Biochemist: How does a small protein grip a surface that mixes acidic side chains, exposed hydrophobic patches and a stretch of strand? Charges and backbone groups give up their water reluctantly, while the greasy parts favor being covered. That is the problem at this site on a polymerase nucleotidyl transferase domain-containing protein from Streptomyces.

The target sequence is: MSDLMSVSFGPMPLLTDALAGLEGVHRAYICGSWAARYNGEPGPPPADVDVLAVGDPDADALFDLAEEASRRLRRVVNVHRVSAEGWEARTDDPFLTSVRERPLVQLNLDLEAQ

The starting design, a 68-residue minibinder, is: QITGFEKKENTAEIVFSSKLGRINVYARREKDGTIRAGPSVYVPNDADKARFRALGEELARKALALLQ

The predicted pose of the binder on its target:
């Protein structure tokens, strides 16, 4: 319980701050097994942190963000970029379908951008 | 299957996507000449994680080779 709670809260402030400082990110979510544990679904502790960045951020900047976040969190941070148009249009993309069908934790980027 | 591919002078990106998961690989040549690659793997079913991680490593090696 305490380990899962500690993992659940640790990534959110760091990722929120990093993503809020990045141009082109309109919205961001944590998805995958971390989000599932955060929302109460049972399972093993998440090995990775999966991030969906919605918008048009620079690929180099995302690469740097993922590496720095992984270093500071001491676990793999996977970052996937999707256009705002693709996310909002509800396309038949199997990746987006899978992400939408599972728990998501939205990161509040507005707190950092104020 | 490969659903995205882009190669520039100093960067390469490969996207593999299927119903079971997605792999994004980004590779970059640094100013000192070092080439780095980082696969990002999304696989919702734990039974497929080992296979997708292995494929991610293979795609990363291919991306590195593109920048040699």
């Amino acid at each position: 319980m305490s380990d899962l709670m500690s993992v659940s809260f640790g990534p959110m402030p760091l990722l929120t701050d990093a993503l809020a400082g990045l141009e082109g990110v309109h919205r961001a979510y944590i998805c995958g097994s971390w989000a599932a544990r955060y929302n109460g679904e049972p399972g093993p502790p998440p090995a990775d942190v999966d991030v969906l960045a919605v918008g048009d951020p620079d690929a180099d900047a995302l690469f740097d963000l993922a590496e720095e976040a992984s270093r500071r969190l001491r676990r793999v941070v996977n970052v996937h970029r999707v256009s705002a148009e693709g996310w909002e249009a509800r396309t038949d993309d199997p990746f987006l379908t899978s992400v939408r069908e599972r728990p998501l934790v939205q990161l509040n980027l507005d707190l950092e951008a104020q | 299957q490969i659903t995205g591919f882009e190669k520039k002078e100093n960067t390469a990106e490969i996207v593999f996507s299927s119903k079971l998961g997605r792999i994004n690989v980004y590779a970059r040549r640094e100013k000192d000449g070092t080439i780095r690659a980082g696969p990002s793997v999304y696989v919702p079913n734990d039974a497929d994680k080992a296979r997708f991680r292995a494929l991610g490593e293979e795609l990363a090696r291919k991306a590195l080779a593109l920048l040699q």

Structural biologist: None of these binders has been made or assayed, so every structure and binding effect here is computed. In the starting model, the binder's sheet lies across the target's helical F63 and F95 and the strand running from N78 to H80. Each variant is compared with the baseline, the best design up to that point.

Biochemist: Take G4Y, in the binder's first strand, where the glycine has no steady contact with the target. Is it worth making?

Structural biologist: Not for binding; essentially no change is expected. The tyrosine finds no lasting partner either, so its ring probably has nothing to contribute. The baseline keeps G4.

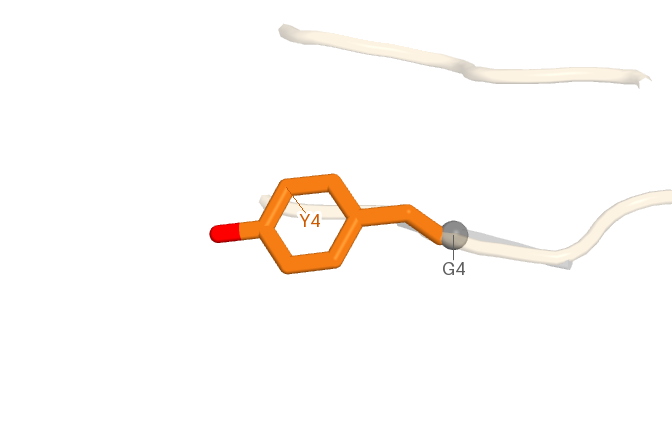
Close-up of G4Y, with no target residue near enough to draw; in the close-ups, old side chains are gray, new ones orange and target residues blue. Throughout, dashed lines are the polar contacts of just the one model drawn; some don't hold up in repeat predictions, and the text doesn't count them.

Biochemist: Are T3I and Y26L together expected to increase affinity? T3 makes no steady contact, while Y26, in the third strand, lies against the target's A59, D60 and F63 and hydrogen-bonds to D60.

Structural biologist: No, a decrease is expected, and neither is kept. I3 stays out of contact. L26 still covers A59 and F63 but lets go of D60, while binder N24 gains a hydrogen bond to the target's V79 backbone. Leaving the aspartate without this partner is a plausible cost, though the two changes aren't separated.

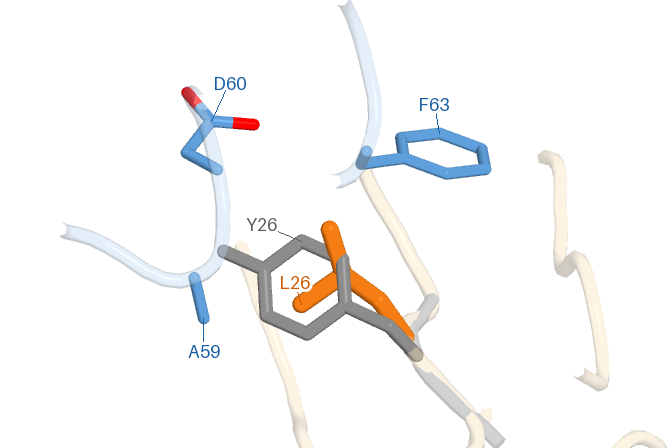
Close-up of Y26L with target residues A59, D60 and F63.

Biochemist: What does R28M do to binding? That third-strand arginine forms salt bridges with the target's D60 and D64 and rests on F63.

Structural biologist: Predicted binding stays about the same, so R28 remains. Methionine lies against D60 and F63, and binder R36 picks up a salt bridge to D64. That substitute pairing, with a little extra packing from binder S40 and Y42, may offset the loss.

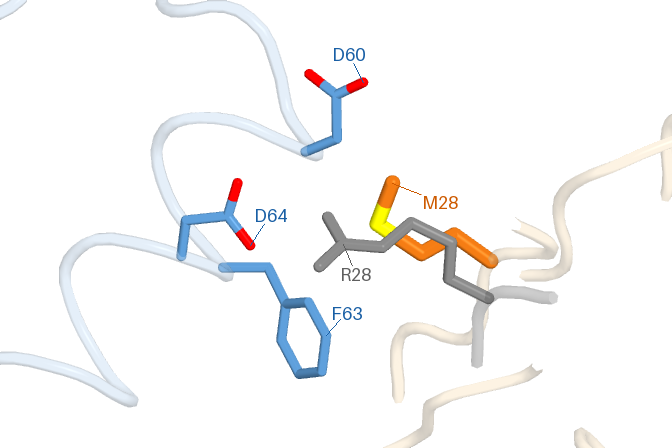
Close-up of R28M with target residues D60, F63 and D64.

Biochemist: Would Y42R be worthwhile? This fourth-strand tyrosine sits among the target's C31, H80, F95 and V99 and hydrogen-bonds to S98.

Structural biologist: Probably not; binding is predicted to fall sharply. Arginine touches D50, H80 and F95 but gives up C31, V99 and S98. Binder S40 also loses its hydrogen bond to the V79 backbone, and binder P44 leaves the target's R102. No salt bridge forms with D50, so I suspect the charge is poorly compensated in this partly hydrophobic recess. The change is dropped.

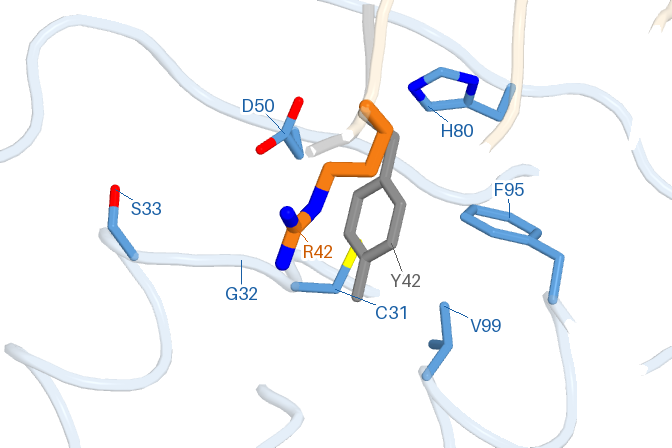
Close-up of Y42R with target residues C31, G32, S33, D50, H80, F95 and V99.

Biochemist: N24, in the binder's third strand, hydrogen-bonds to the target's H80. Should N24Q raise affinity?

Structural biologist: No real change is expected, and N24 stays. Glutamine only brushes V79, H80 and R81, while binder R22 takes up a hydrogen bond to H80. The histidine apparently has other partners available.

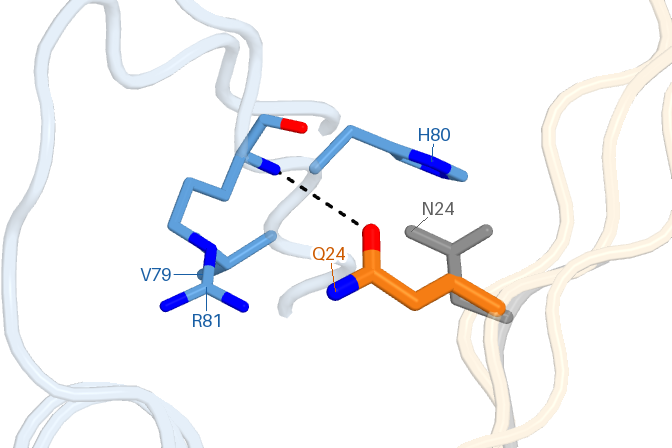
Close-up of N24Q with target residues V79, H80 and R81.

Biochemist: And the consequence of shortening that same H80 partner with N24S, alongside A12V? A12, in the second strand, has no steady target contact.

Structural biologist: Little or none is predicted, so neither is adopted. V12 makes no lasting contact, and S24 just grazes H80. This suggests that the asparagine's hydrogen bond is dispensable.

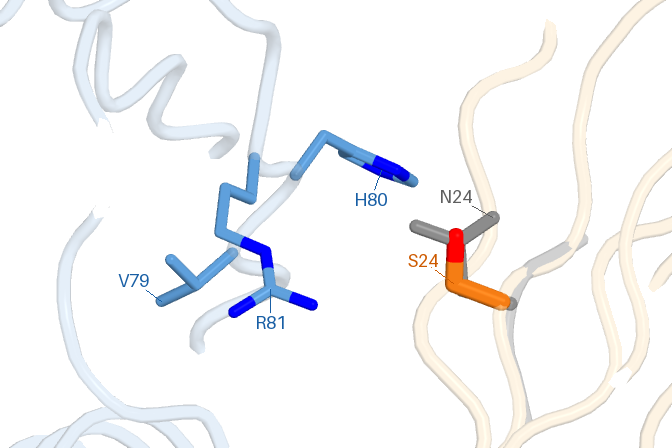
Close-up of N24S with target residues V79, H80 and R81.

Biochemist: Is it worth combining Y26R with G38L? Y26 has its contacts with A59, D60 and F63, and G38, in the fourth strand, hardly reaches the target's F63.

Structural biologist: Probably, yes. A gain in binding is predicted, and both enter the baseline. R26 keeps A59 and F63 covered and forms a salt bridge with D60, while L38 settles against F63 and E67. Charge pairing and fuller burial of the phenylalanine could each help, but I can't divide the credit. The predicted gain comes despite losing the links from binder E13, S40 and P44 to the target's R81, V79 and R102, respectively.

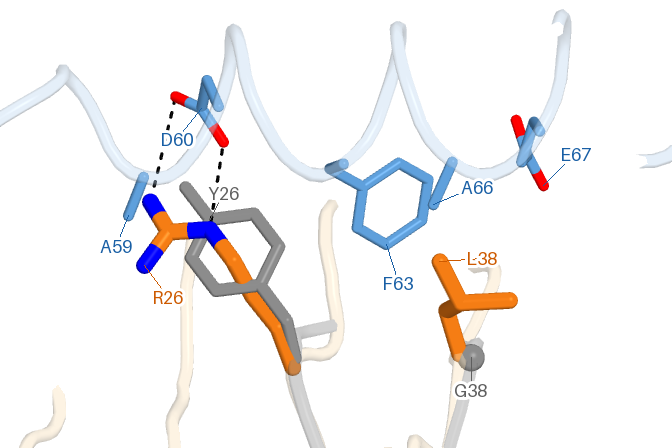
Close-up of Y26R and G38L with target residues A59, D60, F63, A66 and E67.

Biochemist: Is S40D expected to strengthen binding? The serine, in the fourth strand, sits against the target's N78.

Structural biologist: No, it is expected to weaken it, so S40 stays. Aspartate touches N78 and V79 and even hydrogen-bonds to the V79 backbone. Stripping water from a carboxylate so close to the target's strand may cost more than that bond returns.

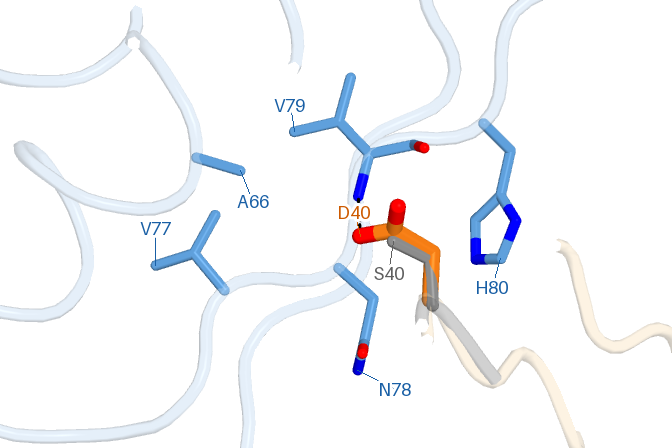
Close-up of S40D with target residues A66, V77, N78, V79 and H80.

Biochemist: What follows from E13P? In this baseline, the second-strand glutamate only skims the target's R81.

Structural biologist: Modelled binding becomes much weaker, and the change is discarded. Proline has no steady contact, and new salt bridges appear from binder D46 to target R37 and binder K49 to target D50. The contacts don't explain the drop. Proline lacks a backbone NH and fits strands poorly, so it may disturb the binder's sheet.

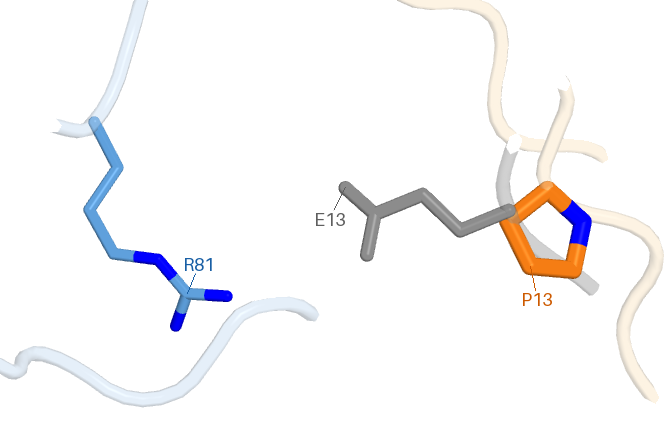
Close-up of E13P with target residue R81.

Biochemist: Back at the serine beside the target's N78, is S40L worth a try?

Structural biologist: Probably not; a large loss of binding is predicted, and the serine is retained. Leucine still touches only N78, and binder K49 loses its salt bridge to the target's D48. Taken with the aspartate, this suggests a tight, polar spot that suits a small neutral residue.

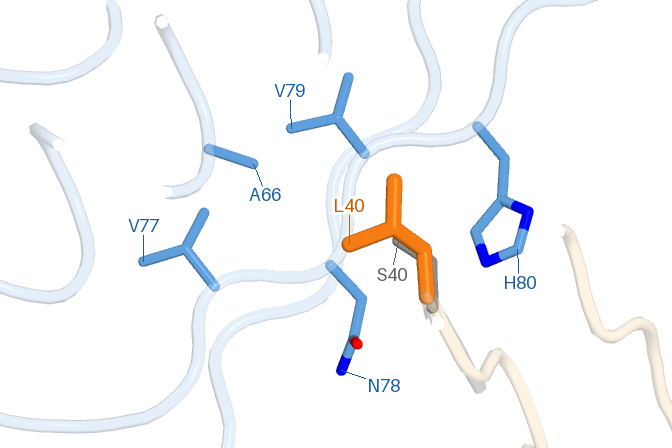
Close-up of S40L with target residues A66, V77, N78, V79 and H80.

Biochemist: Would you expect R26W to increase affinity? The arginine covers the target's A59 and F63 and pairs with D60.

Structural biologist: No, I'd expect a decrease from the model, so R26 stays. Tryptophan contacts all of those residues and hydrogen-bonds to D60, and binder S40 and P44 regain their links to V79 and R102. With L38 present on both sides of this comparison, it suggests that D60 is better served by a positive charge than by a neutral donor.

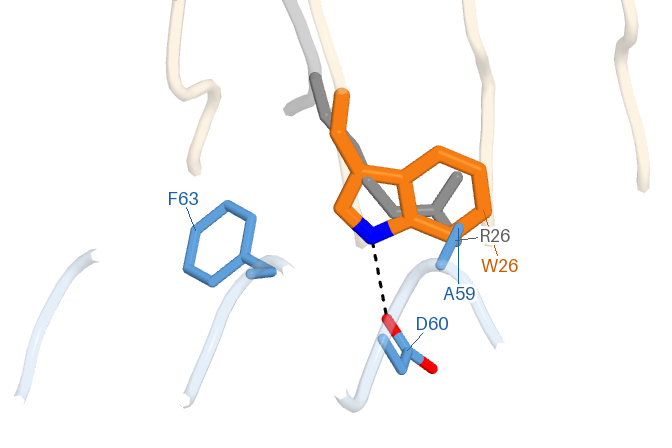
Close-up of R26W with target residues A59, D60 and F63.

Biochemist: How does K49R affect binding? This lysine, in the binder's helix, makes a salt bridge with D48 in a target loop.

Structural biologist: Binding is predicted to become stronger, and R49 joins the baseline. The bridge to D48 persists, while binder Y42 gains packing with the target's S98 and binder P44 with R102. Arginine's broad guanidinium may hold the carboxylate in a way that seats this end of the binder better, though that is an inference.

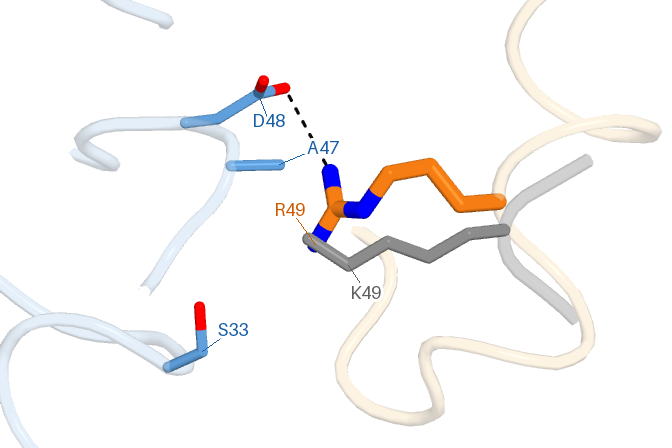
Close-up of K49R with target residues S33, A47 and D48.

Biochemist: Now consider Y42Q. The tyrosine touches the target's C31, H80, F95, S98 and V99, with a hydrogen bond to S98. Worth it?

Structural biologist: Probably, yes. Binding is predicted to improve, and Q42 is carried forward. Glutamine lies against D50, H80 and F95 and hydrogen-bonds to the backbone of V51 and N78. Binder K19 now engages the target's P94 and S98, and binder R22 leans on H80, although S40 loses its packing with N78 and P44 with R102. Arginine reached the same side chains without those backbone bonds, so the recess seems to reward a neutral amide that fits its polar groups.

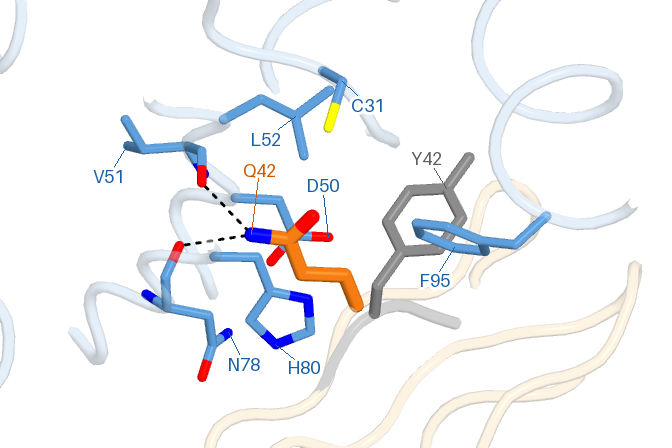
Close-up of Y42Q with target residues C31, D50, V51, L52, N78, H80 and F95.

Biochemist: Binder N24 now rests against the target's H80. Is N24Y expected to add affinity?

Structural biologist: No, about the same is expected, and N24 is kept. Tyrosine simply rests on H80 too. With glutamine and serine also making little difference, the position looks tolerant.

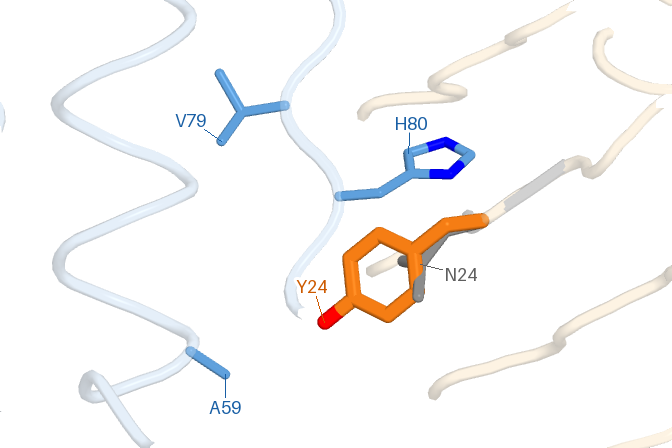
Close-up of N24Y with target residues A59, V79 and H80.

Biochemist: What is the effect of S18D, where the second-strand serine has only a glancing contact with the target's F95?

Structural biologist: Practically none on predicted binding, so the baseline stands. Aspartate is just as marginal to F95, and its charge can presumably stay in water.

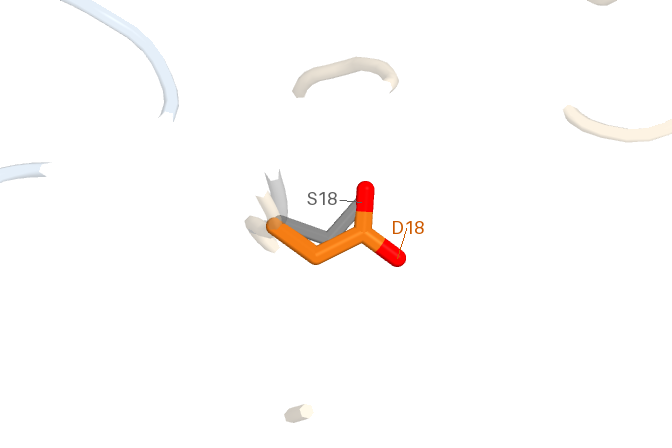
Close-up of S18D, with no target residue near enough to draw.

Biochemist: Is there anything to gain from R36Q? That fourth-strand arginine lies over the target's F63 and forms a salt bridge with E67.

Structural biologist: Probably not; binding is predicted to decline, and R36 stays. Glutamine scarcely reaches either residue. Being shorter and neutral, it likely gives up both the cover for the ring and the attraction to the acid.

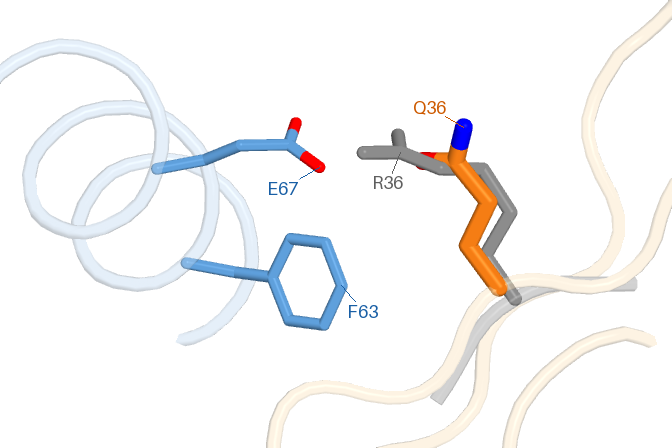
Close-up of R36Q with target residues F63 and E67.

Biochemist: Should G21P improve affinity? The glycine, in the third strand, just brushes the target's F95.

Structural biologist: No, a steep decrease is expected, so the glycine remains. Proline brushes F95 in the same way, and binder S40 regains contact with N78, neither of which explains it. Glycine allows backbone angles that proline cannot adopt, so strain in the binder is a reasonable guess.

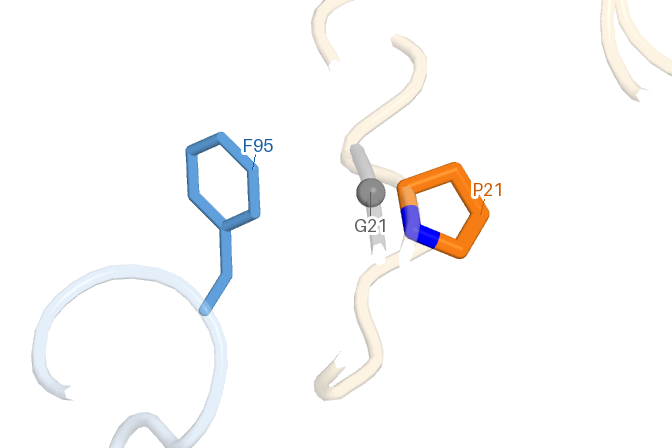
Close-up of G21P with target residue F95.

Biochemist: What consequence does D46S have? This aspartate in the binder's helix hydrogen-bonds to the target's S33.

Structural biologist: Computed binding becomes weaker, and D46 is retained. Serine makes only faint contact with S33, probably because it is too short to keep the hydrogen bond. Binder S40 returns to N78, but that apparently doesn't compensate.

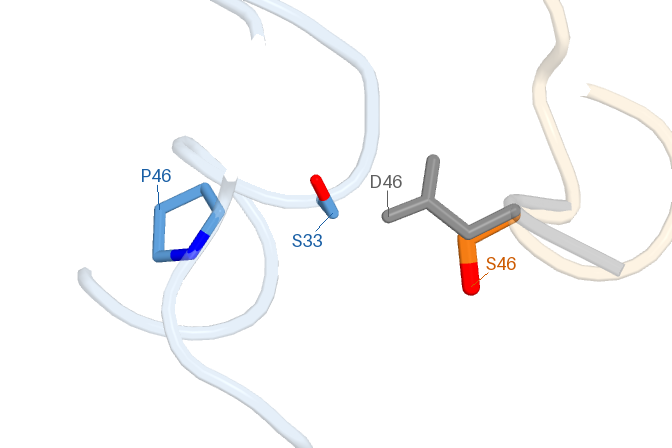
Close-up of D46S with target residues S33 and P46.

Biochemist: Are K19Q and R53E worth making together? K19, in a binder loop, touches the target's P94 and makes a backbone hydrogen bond to S98. R53, in the helix, pairs with the target's D48.

Structural biologist: Not for binding; little change is expected, and neither is taken. Q19 keeps both interactions, as fits a bond made by the backbone. E53 puts a negative charge near D48 with no evident penalty, perhaps because binder R49 is there to pair with it. Opposing effects of the two changes can't be excluded.

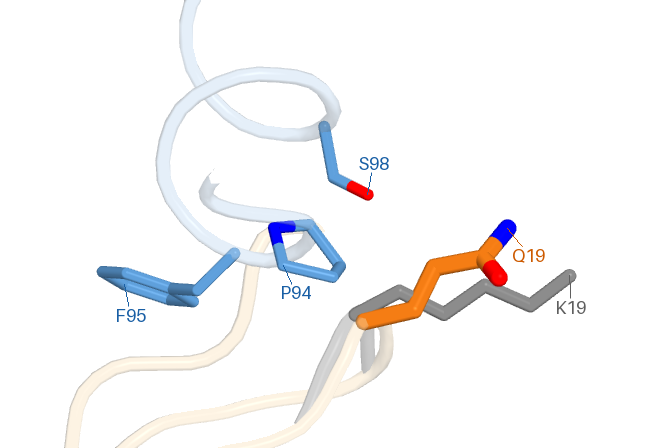
Close-up of K19Q with target residues P94, F95 and S98.

Biochemist: Which design comes out best overall?

Structural biologist: The one carrying Y26R, G38L, Y42Q and K49R. It is predicted to bind far better than the starting design, and its modelled interface is a confident one.

Its sequence is: QITGFEKKENTAEIVFSSKLGRINVRARREKDGTIRALPSVQVPNDADRARFRALGEELARKALALLQ

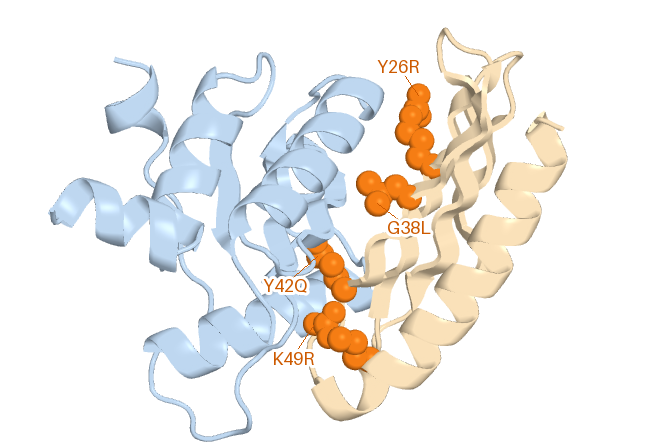
The whole final complex, with the target pale blue, the binder pale orange and the side chains that differ from the start shown as orange spheres.

Biochemist: So what does this target want from a binder?

Structural biologist: Along the target helix bearing D60, F63 and E67, the predictions favor positive charges on long side chains that can also cover the ring, namely arginines at binder positions 26 and 36. Leucine at 38 adds hydrophobic contact there, though its own contribution is never isolated.

At the target's strands, they favor a small neutral serine at binder 40, which in the final model hydrogen-bonds to V79 and H80, and glutamine at 42 to reach the V51 and N78 backbone. Between them, binder V41 makes a backbone hydrogen bond to N78. From the binder's helix, they favor aspartate at 46 for the target's S33 and arginine at 49, which ends up bridging both D48 and D50.

Binder positions 4, 18, 24 and 28 look tolerant of the changes tried. The predictions argue against bulk or negative charge at 40, arginine at 42, shorter neutral replacements at 36 and 46, trading the charge at 26 for a large ring, and proline at strand positions 13 and 21.